The target is a tautomerase family protein from Lysobacter.

Target sequence: MAILTIDMRSGRTNEQKRRFAAAILDAVNRATGEPRENVHLIIHENPGINLVENGQHLPEIAKPVHEQ

Starting nanobody, numbered sequentially along the chain: QVQLVETGGGLVQAGGSLRLSCAASGRTDGILLMAWFRQAPGTEREFVALIFRDGVRAYADSVKGRFVISRDNDKNMAYLQMNSLKSEDTAIYYCGAEADDDDDDDDEGKYIFYWGQGTQVTVSS

Folding the sequences together gives this model.
């Protein structure tokens, strides 16, 4: 059993998260042959302000125009 | 066609650090993600870390907290900073990239995974 953690900024839709998870599972399966059911994914979300890379806080994810 | 070249491998003492680099060339505009895998002799290739173009990252539990993946999209580079190295980290480290198969009028939706040649990392105790 393999446990993978996905780190991303908060603000993505559920469908975007499903796509990231599927892409990772497919890549691991293609590269290693590990059955998808043996790979466990955990998504960790943080707002951009909570993440500092290269001395800079990350920007927030832009929201869709039709938010309301 | 995407070509990947890894650099930065070598011999390091346990507890030490190394930084691996992967340069992508060719049709790099379709690269969706870049990744690192590793393989020790007599074992299967194992996932290490992955980064999407927009910065979403994934790590295997065995390296989380010790390894950091990053990328420079303008230079088509991916990096793996490896800290607190242990002898069980000894392996050939392979860069990988998943890219669109020239996807214009084809709705196949297939992505191709390209591999580098690998770079040896040896951690001595």
């Amino acid at each position: 059993m393999a446990i993978l953690t996905i780190d991303m900024r908060s603000g993505r839709t559920n469908e975007q998260k499903r796509r990231f998870a599927a892409a990772i599972l497919d890549a691991v399966n293609r590269a290693t042959g590990e059955p998808r059911e043996n790979v466990h994914l955990i998504i960790h979300e943080n707002p951009g302000i909570n993440l500092v890379e290269n001395g800079q806080h990350l920007p927030e994810i832009a929201k869709p125009v039709h938010e309301q | 066609q995407v070509q990947l070249v890894e650099t930065g491998g070598g011999l390091v003492q346990a507890g030490g650090s190394l930084r691996l680099s992967c340069a992508a060339s060719g049709r790099t505009d379709g690269i969706l993600l870049m990744a690192w895998f590793r393989q020790a002799p007599g074992t299967e290739r194992e996932f290490v870390a992955l980064i999407f173009r927009d910065g979403v990252r994934a790590y295997a539990d065995s390296v989380k907290g010790r390894f950091v993946i990053s990328r420079d999209n303008d230079k088509n580079m991916a990096y793996l900073q490896m800290n607190s190295l242990k002898s069980e980290d000894t392996a050939i480290y392979y860069c990988g990239a998943e890219a669109d198969d020239d996807d214009d009028d084809d709705d196949e939706g297939k992505y191709i995974f390209y591999w580098g040649q690998g770079t040896q990392v040896t951690v001595s105790s």

All structures, and all judgments of whether a mutation strengthened, weakened or preserved binding, were computed rather than measured.

The first variant put tyrosine in place of Leu50 and glutamine in place of Arg57, both in the binder's CDR2, and predicted binding was much weaker. Leu50 had rested against the target's helical Ile24, while Arg57 had formed a backbone hydrogen bond with target Asp7 and a salt bridge with Glu53. The variant could not be placed reliably, so crowding by tyrosine and loss of the charge were both possible causes.

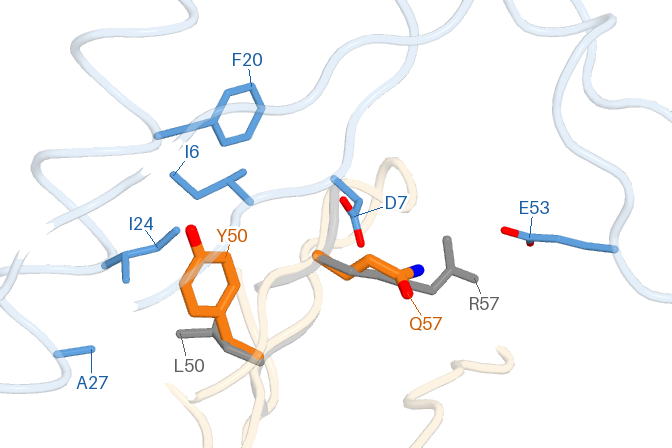
Tyrosine in place of Leu50 and glutamine in place of Arg57, laid onto the earlier pose near target Asp7, Ile24 and Glu53, with old side chains gray, new ones orange and target residues blue. Here and below, any dashes link polar atoms that lie close in one sampled model; some don't hold up in repeat predictions, and the text doesn't count them.

With valine in place of Ala58 and tyrosine in place of Phe113, the nanobody was expected to be a weaker binder. Ala58 had touched Ile6 on the target's strand, and Phe113, in CDR3, had only grazed target Ala27. No dependable pose emerged. Valine may have been too bulky beside the strand, but neither mutation was tested alone.

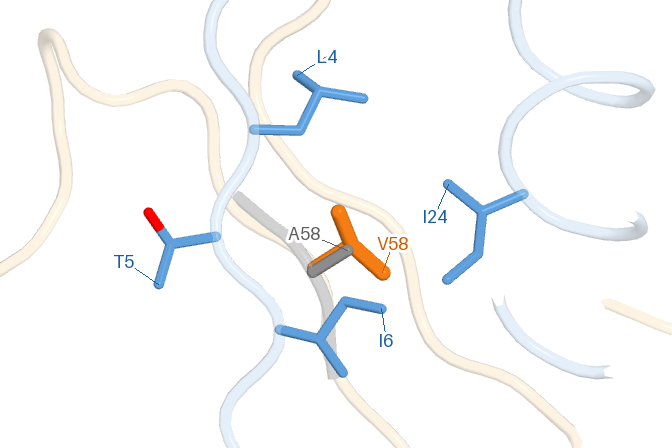
Valine in place of Ala58, near target Ile6 and Ile24.

Isoleucine in place of Phe52 was computed to be unfavorable. The CDR2 ring had covered Phe20, Ala23 and Ile24 on the target helix. The variant's binding mode was uncertain, but a smaller, branched side chain probably could not span this broad nonpolar patch.

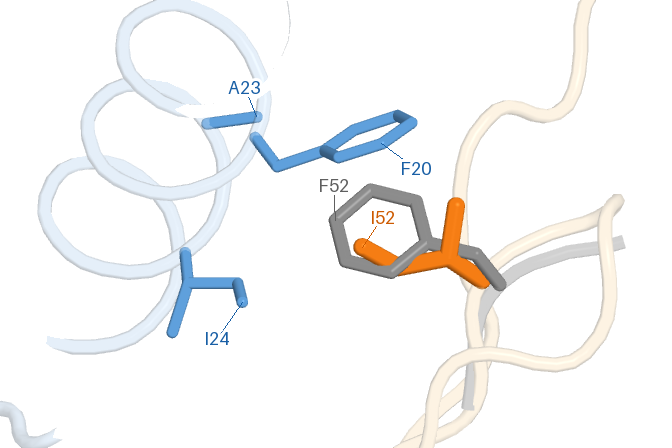
Isoleucine in place of Phe52, beside target Phe20, Ala23 and Ile24.

For tryptophan in place of Val56 together with valine in place of Phe113, the predicted effect was strongly negative. Val56, in CDR2, had nestled against target Met8 and Phe20, whereas Phe113 had been marginal. Tryptophan may have overfilled the space between strand and helix, though with two mutations and no trustworthy pose this remained a guess.

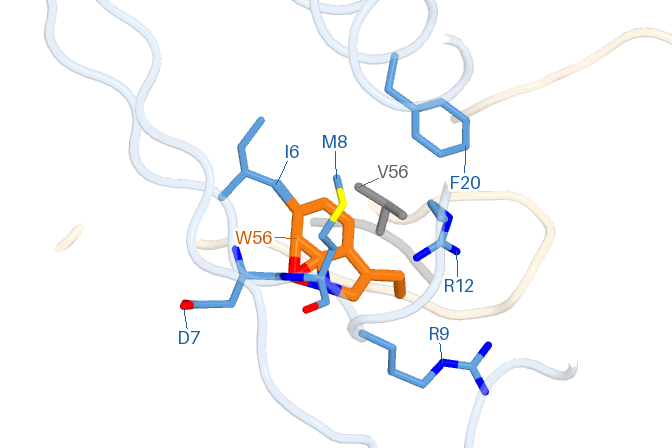
Tryptophan in place of Val56, near target Met8 and Phe20.

Leucine in place of Asp54, combined with tyrosine in place of Val56, made predicted binding much weaker. Asp54 had formed a salt bridge with the target's loop residue Arg12 and touched Phe20. Leucine could not supply that charge pair, and tyrosine brought a large ring to valine's compact site. Either might explain why the complex could not be modelled with confidence.

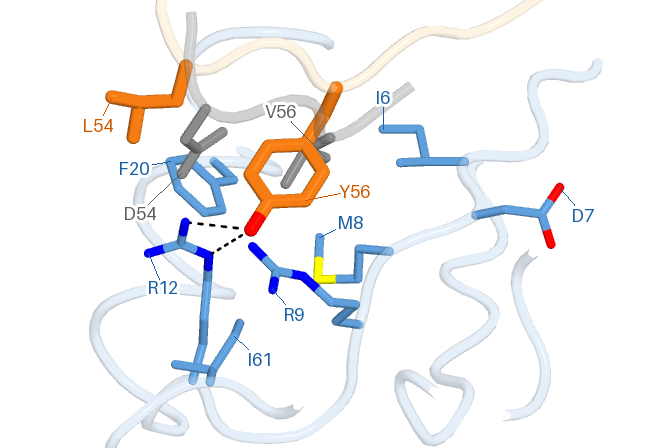
Leucine in place of Asp54 and tyrosine in place of Val56, near target Met8, Arg12 and Phe20.

A variant with leucine in place of Phe52 and threonine in place of Val56 was expected to bind more weakly. Both original residues had leaned on target Phe20, and the new contacts could not be established. Losing a ring and adding a hydroxyl plausibly suited this nonpolar surface poorly, although their shares could not be separated.

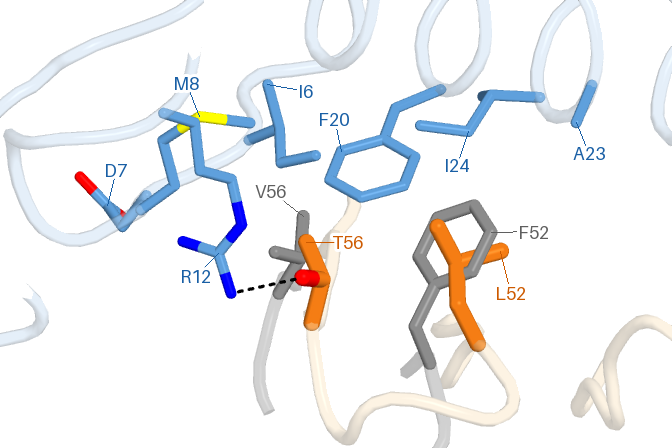
Leucine in place of Phe52 and threonine in place of Val56, near target Met8, Phe20 and Ile24.

Aspartate in place of Gly55 gave stronger predicted binding. This CDR2 glycine had made no lasting contact. The aspartate lay against target Arg9, hydrogen-bonded to its backbone and formed salt bridges with both Arg9 and Arg12. Nearby, binder Ala58 gained a contact with target Ile24, and Asp54 lost its contact with Phe20. An added negative charge beside two arginines was the likely benefit, and this variant became the best design so far.

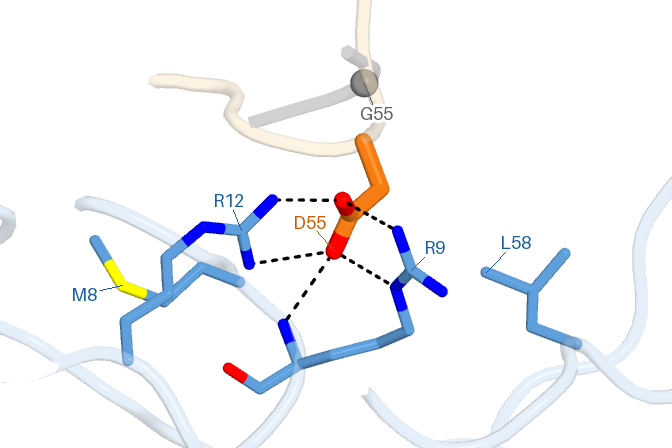
Aspartate in place of Gly55, beside target Arg9 and Arg12.

On that background, arginine in place of Phe52 was computed to be highly unfavorable. No reliable pose was found. Like the earlier replacements, arginine removed the ring from target Phe20, Ala23 and Ile24, and its charge probably made it an even poorer match for them.

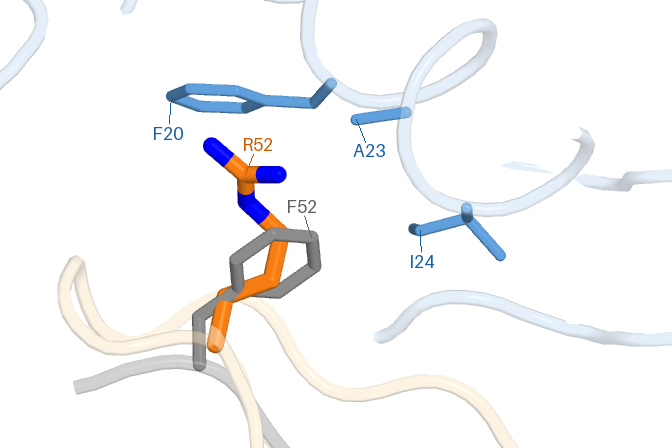
Arginine in place of Phe52, beside target Phe20, Ala23 and Ile24.

The predicted effect of alanine in place of Val56 and methionine in place of Phe113 was negative. Alanine still touched target Phe20 but no longer reached Met8. Methionine brushed target Ala27 and Arg30, where phenylalanine had brushed Ala27 and Ala31, and framework Phe37 gained a contact with target Val28. An underfilled site at position 56 was a reasonable explanation, though methionine may have contributed.

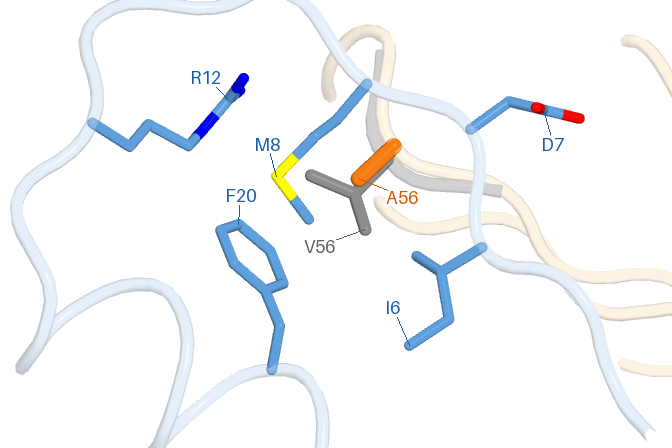
Alanine in place of Val56, near target Met8 and Phe20.

Two CDR3 mutations, aspartate in place of Glu98 and lysine in place of Ile112, made predicted binding much stronger. The shorter acid kept the salt bridge to target Arg30 and also touched Ala27. Lysine only skimmed Arg30, where isoleucine had made no stable contact. Binder Tyr111 now lay against Arg30, while contacts from Phe47 to target Val28 and from Ala58 to target Ile24 disappeared. CDR3 may have settled more closely onto the helix, but neither mutation could be credited alone. Both joined Asp55 in the best design so far.

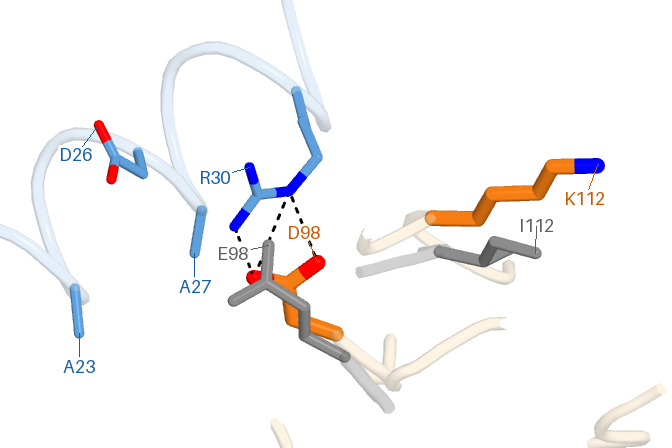
Aspartate in place of Glu98 and lysine in place of Ile112, near target Ala27 and Arg30.

Serine in place of Asp102 left predicted binding about the same. Neither residue made a persistent contact from this acidic stretch of CDR3, so the charge seemed dispensable. The mutation was not kept.

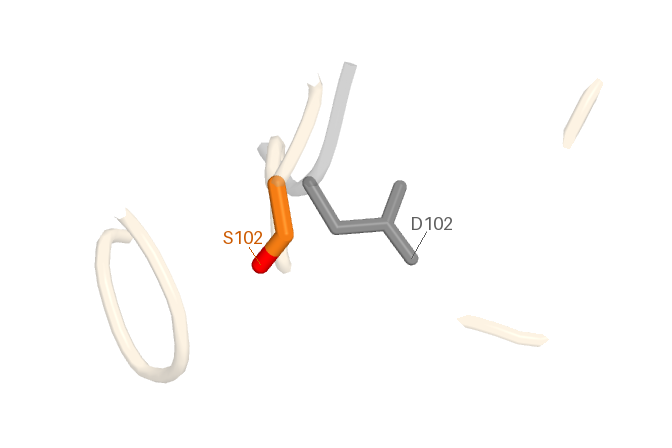
Serine in place of Asp102, with no target residue close enough to draw.

With proline in place of Glu108, the predicted effect was roughly neutral. This CDR3 position had no regular target contact before or after, and restricting its backbone brought no evident advantage, so glutamate stayed.

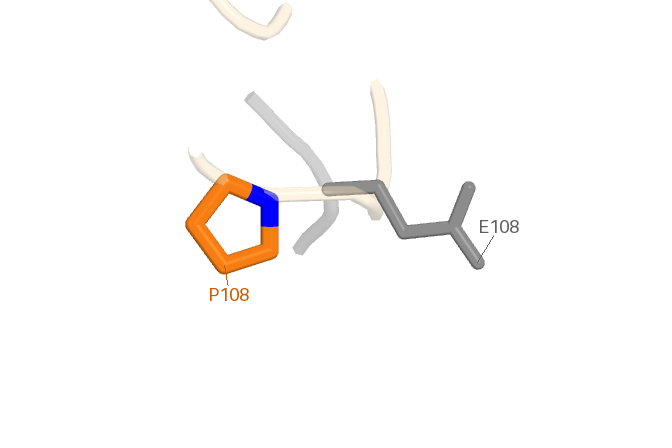
Proline in place of Glu108, with no target residue within drawing range.

Glycine in place of Asp55 and glutamate in place of Asp98 restored two starting residues, and the result was expected to be a much weaker binder. Glycine merely grazed target Asp7, giving up every interaction with Arg9 and Arg12. Glutamate retained the contacts with target Ala27 and Arg30, while binder Phe47 and Asp54 regained target Val28 and Phe20, respectively. The lost contacts pointed to position 55, consistent with its earlier single mutation, although a cost at 98 could not be excluded.

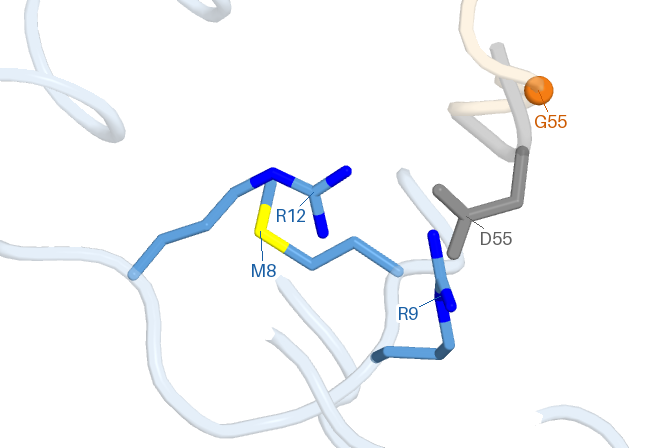
Glycine in place of Asp55, near target Arg9 and Arg12.

Proline in place of Asp105 was computed to make little difference and was not adopted. Neither side chain engaged the target consistently, again suggesting that the acidic middle of CDR3 contributed little directly.

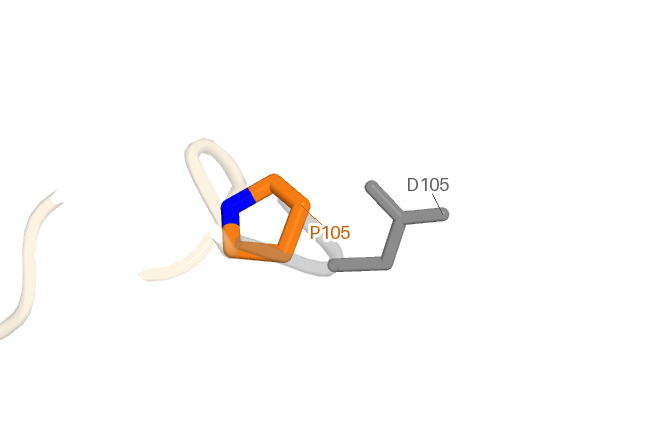
Proline in place of Asp105, with no target residue near enough to show.

Predicted binding was weaker with proline in place of Asp54. The salt bridge to target Arg12 vanished, and proline found no steady partner. New contacts from binder Leu33 to target Ile24 and from binder Arg53 to target Phe20 did not compensate. As with leucine here, the missing charge probably mattered, and proline may also have distorted the loop.

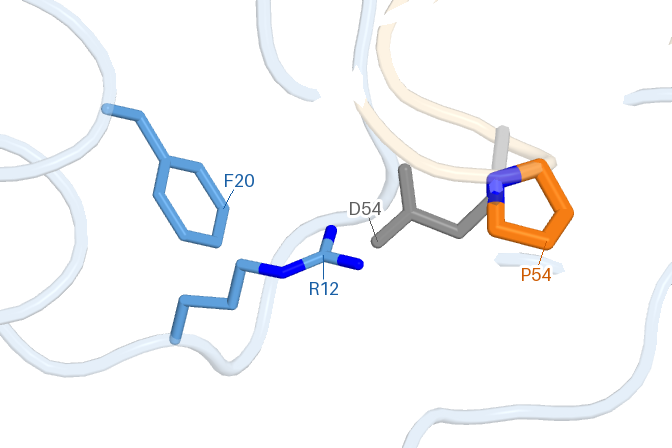
Proline in place of Asp54, near target Arg12 and Phe20.

Valine in place of Phe113, this time alone, had a negative predicted effect. In the best design so far, the ring lay against both Arg30 and Ala31 of the target, but valine reached only Arg30. Binder Asp98 also lost its contact with target Ala27, although framework Phe37 and Phe47 both picked up Val28. The ring probably helped seat CDR3 on the helix.

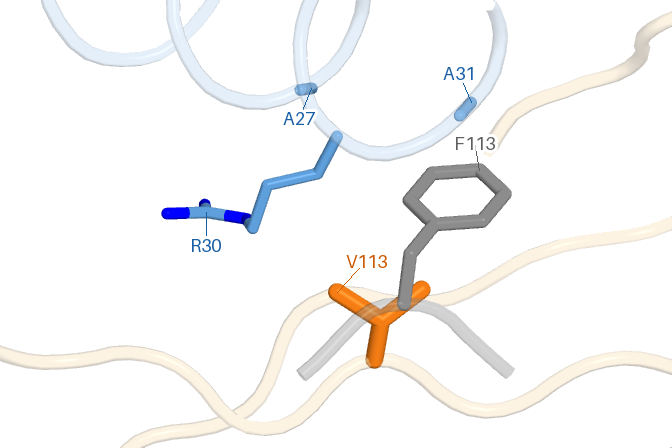
Valine in place of Phe113, near target Ala27, Arg30 and Ala31.

The best design overall carried aspartate in place of Gly55, aspartate in place of Glu98 and lysine in place of Ile112. Its predicted binding was much stronger than that of the starting nanobody, and its interface was modelled with confidence.

Final sequence: QVQLVETGGGLVQAGGSLRLSCAASGRTDGILLMAWFRQAPGTEREFVALIFRDDVRAYADSVKGRFVISRDNDKNMAYLQMNSLKSEDTAIYYCGADADDDDDDDDEGKYKFYWGQGTQVTVSS

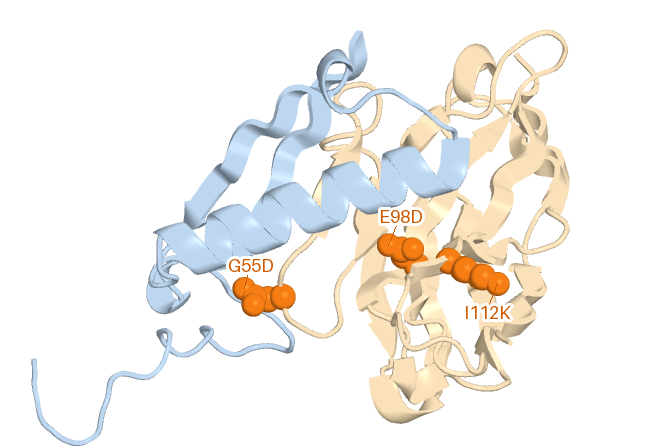
The whole final complex, with the target pale blue, the binder pale orange and the side chains that differ from the start as orange spheres.

Overall, the predictions favored a binder that held both the target's strand and its helix. Binder Arg57, Tyr59 and Asp61 made backbone hydrogen bonds to target Asp7, Thr5 and Ile3, supported by salt bridges from Arg57 to target Glu53 and from Lys64 to target Asp7. Framework Phe37, Phe47 and Trp115 added nonpolar contacts. None of these was tested individually.

The nonpolar surface around target Met8, Phe20, Ala23 and Ile24 favored phenylalanine at binder position 52. It also appeared to suit leucine at 50, valine at 56 and alanine at 58, though those were only changed in pairs. Target Arg9 and Arg12 favored aspartates at 54 and 55. Around target Ala27, Arg30 and Ala31, the preferred combination was Asp98 with Lys112, flanked by the rings of Tyr111 and Phe113.

The predictions argued against removing either CDR2 acid, making position 52 aliphatic or charged, shrinking Phe113 to valine and, less certainly, changing the size or polarity of Val56. Mutations at 102, 105 and 108 offered no predicted gain.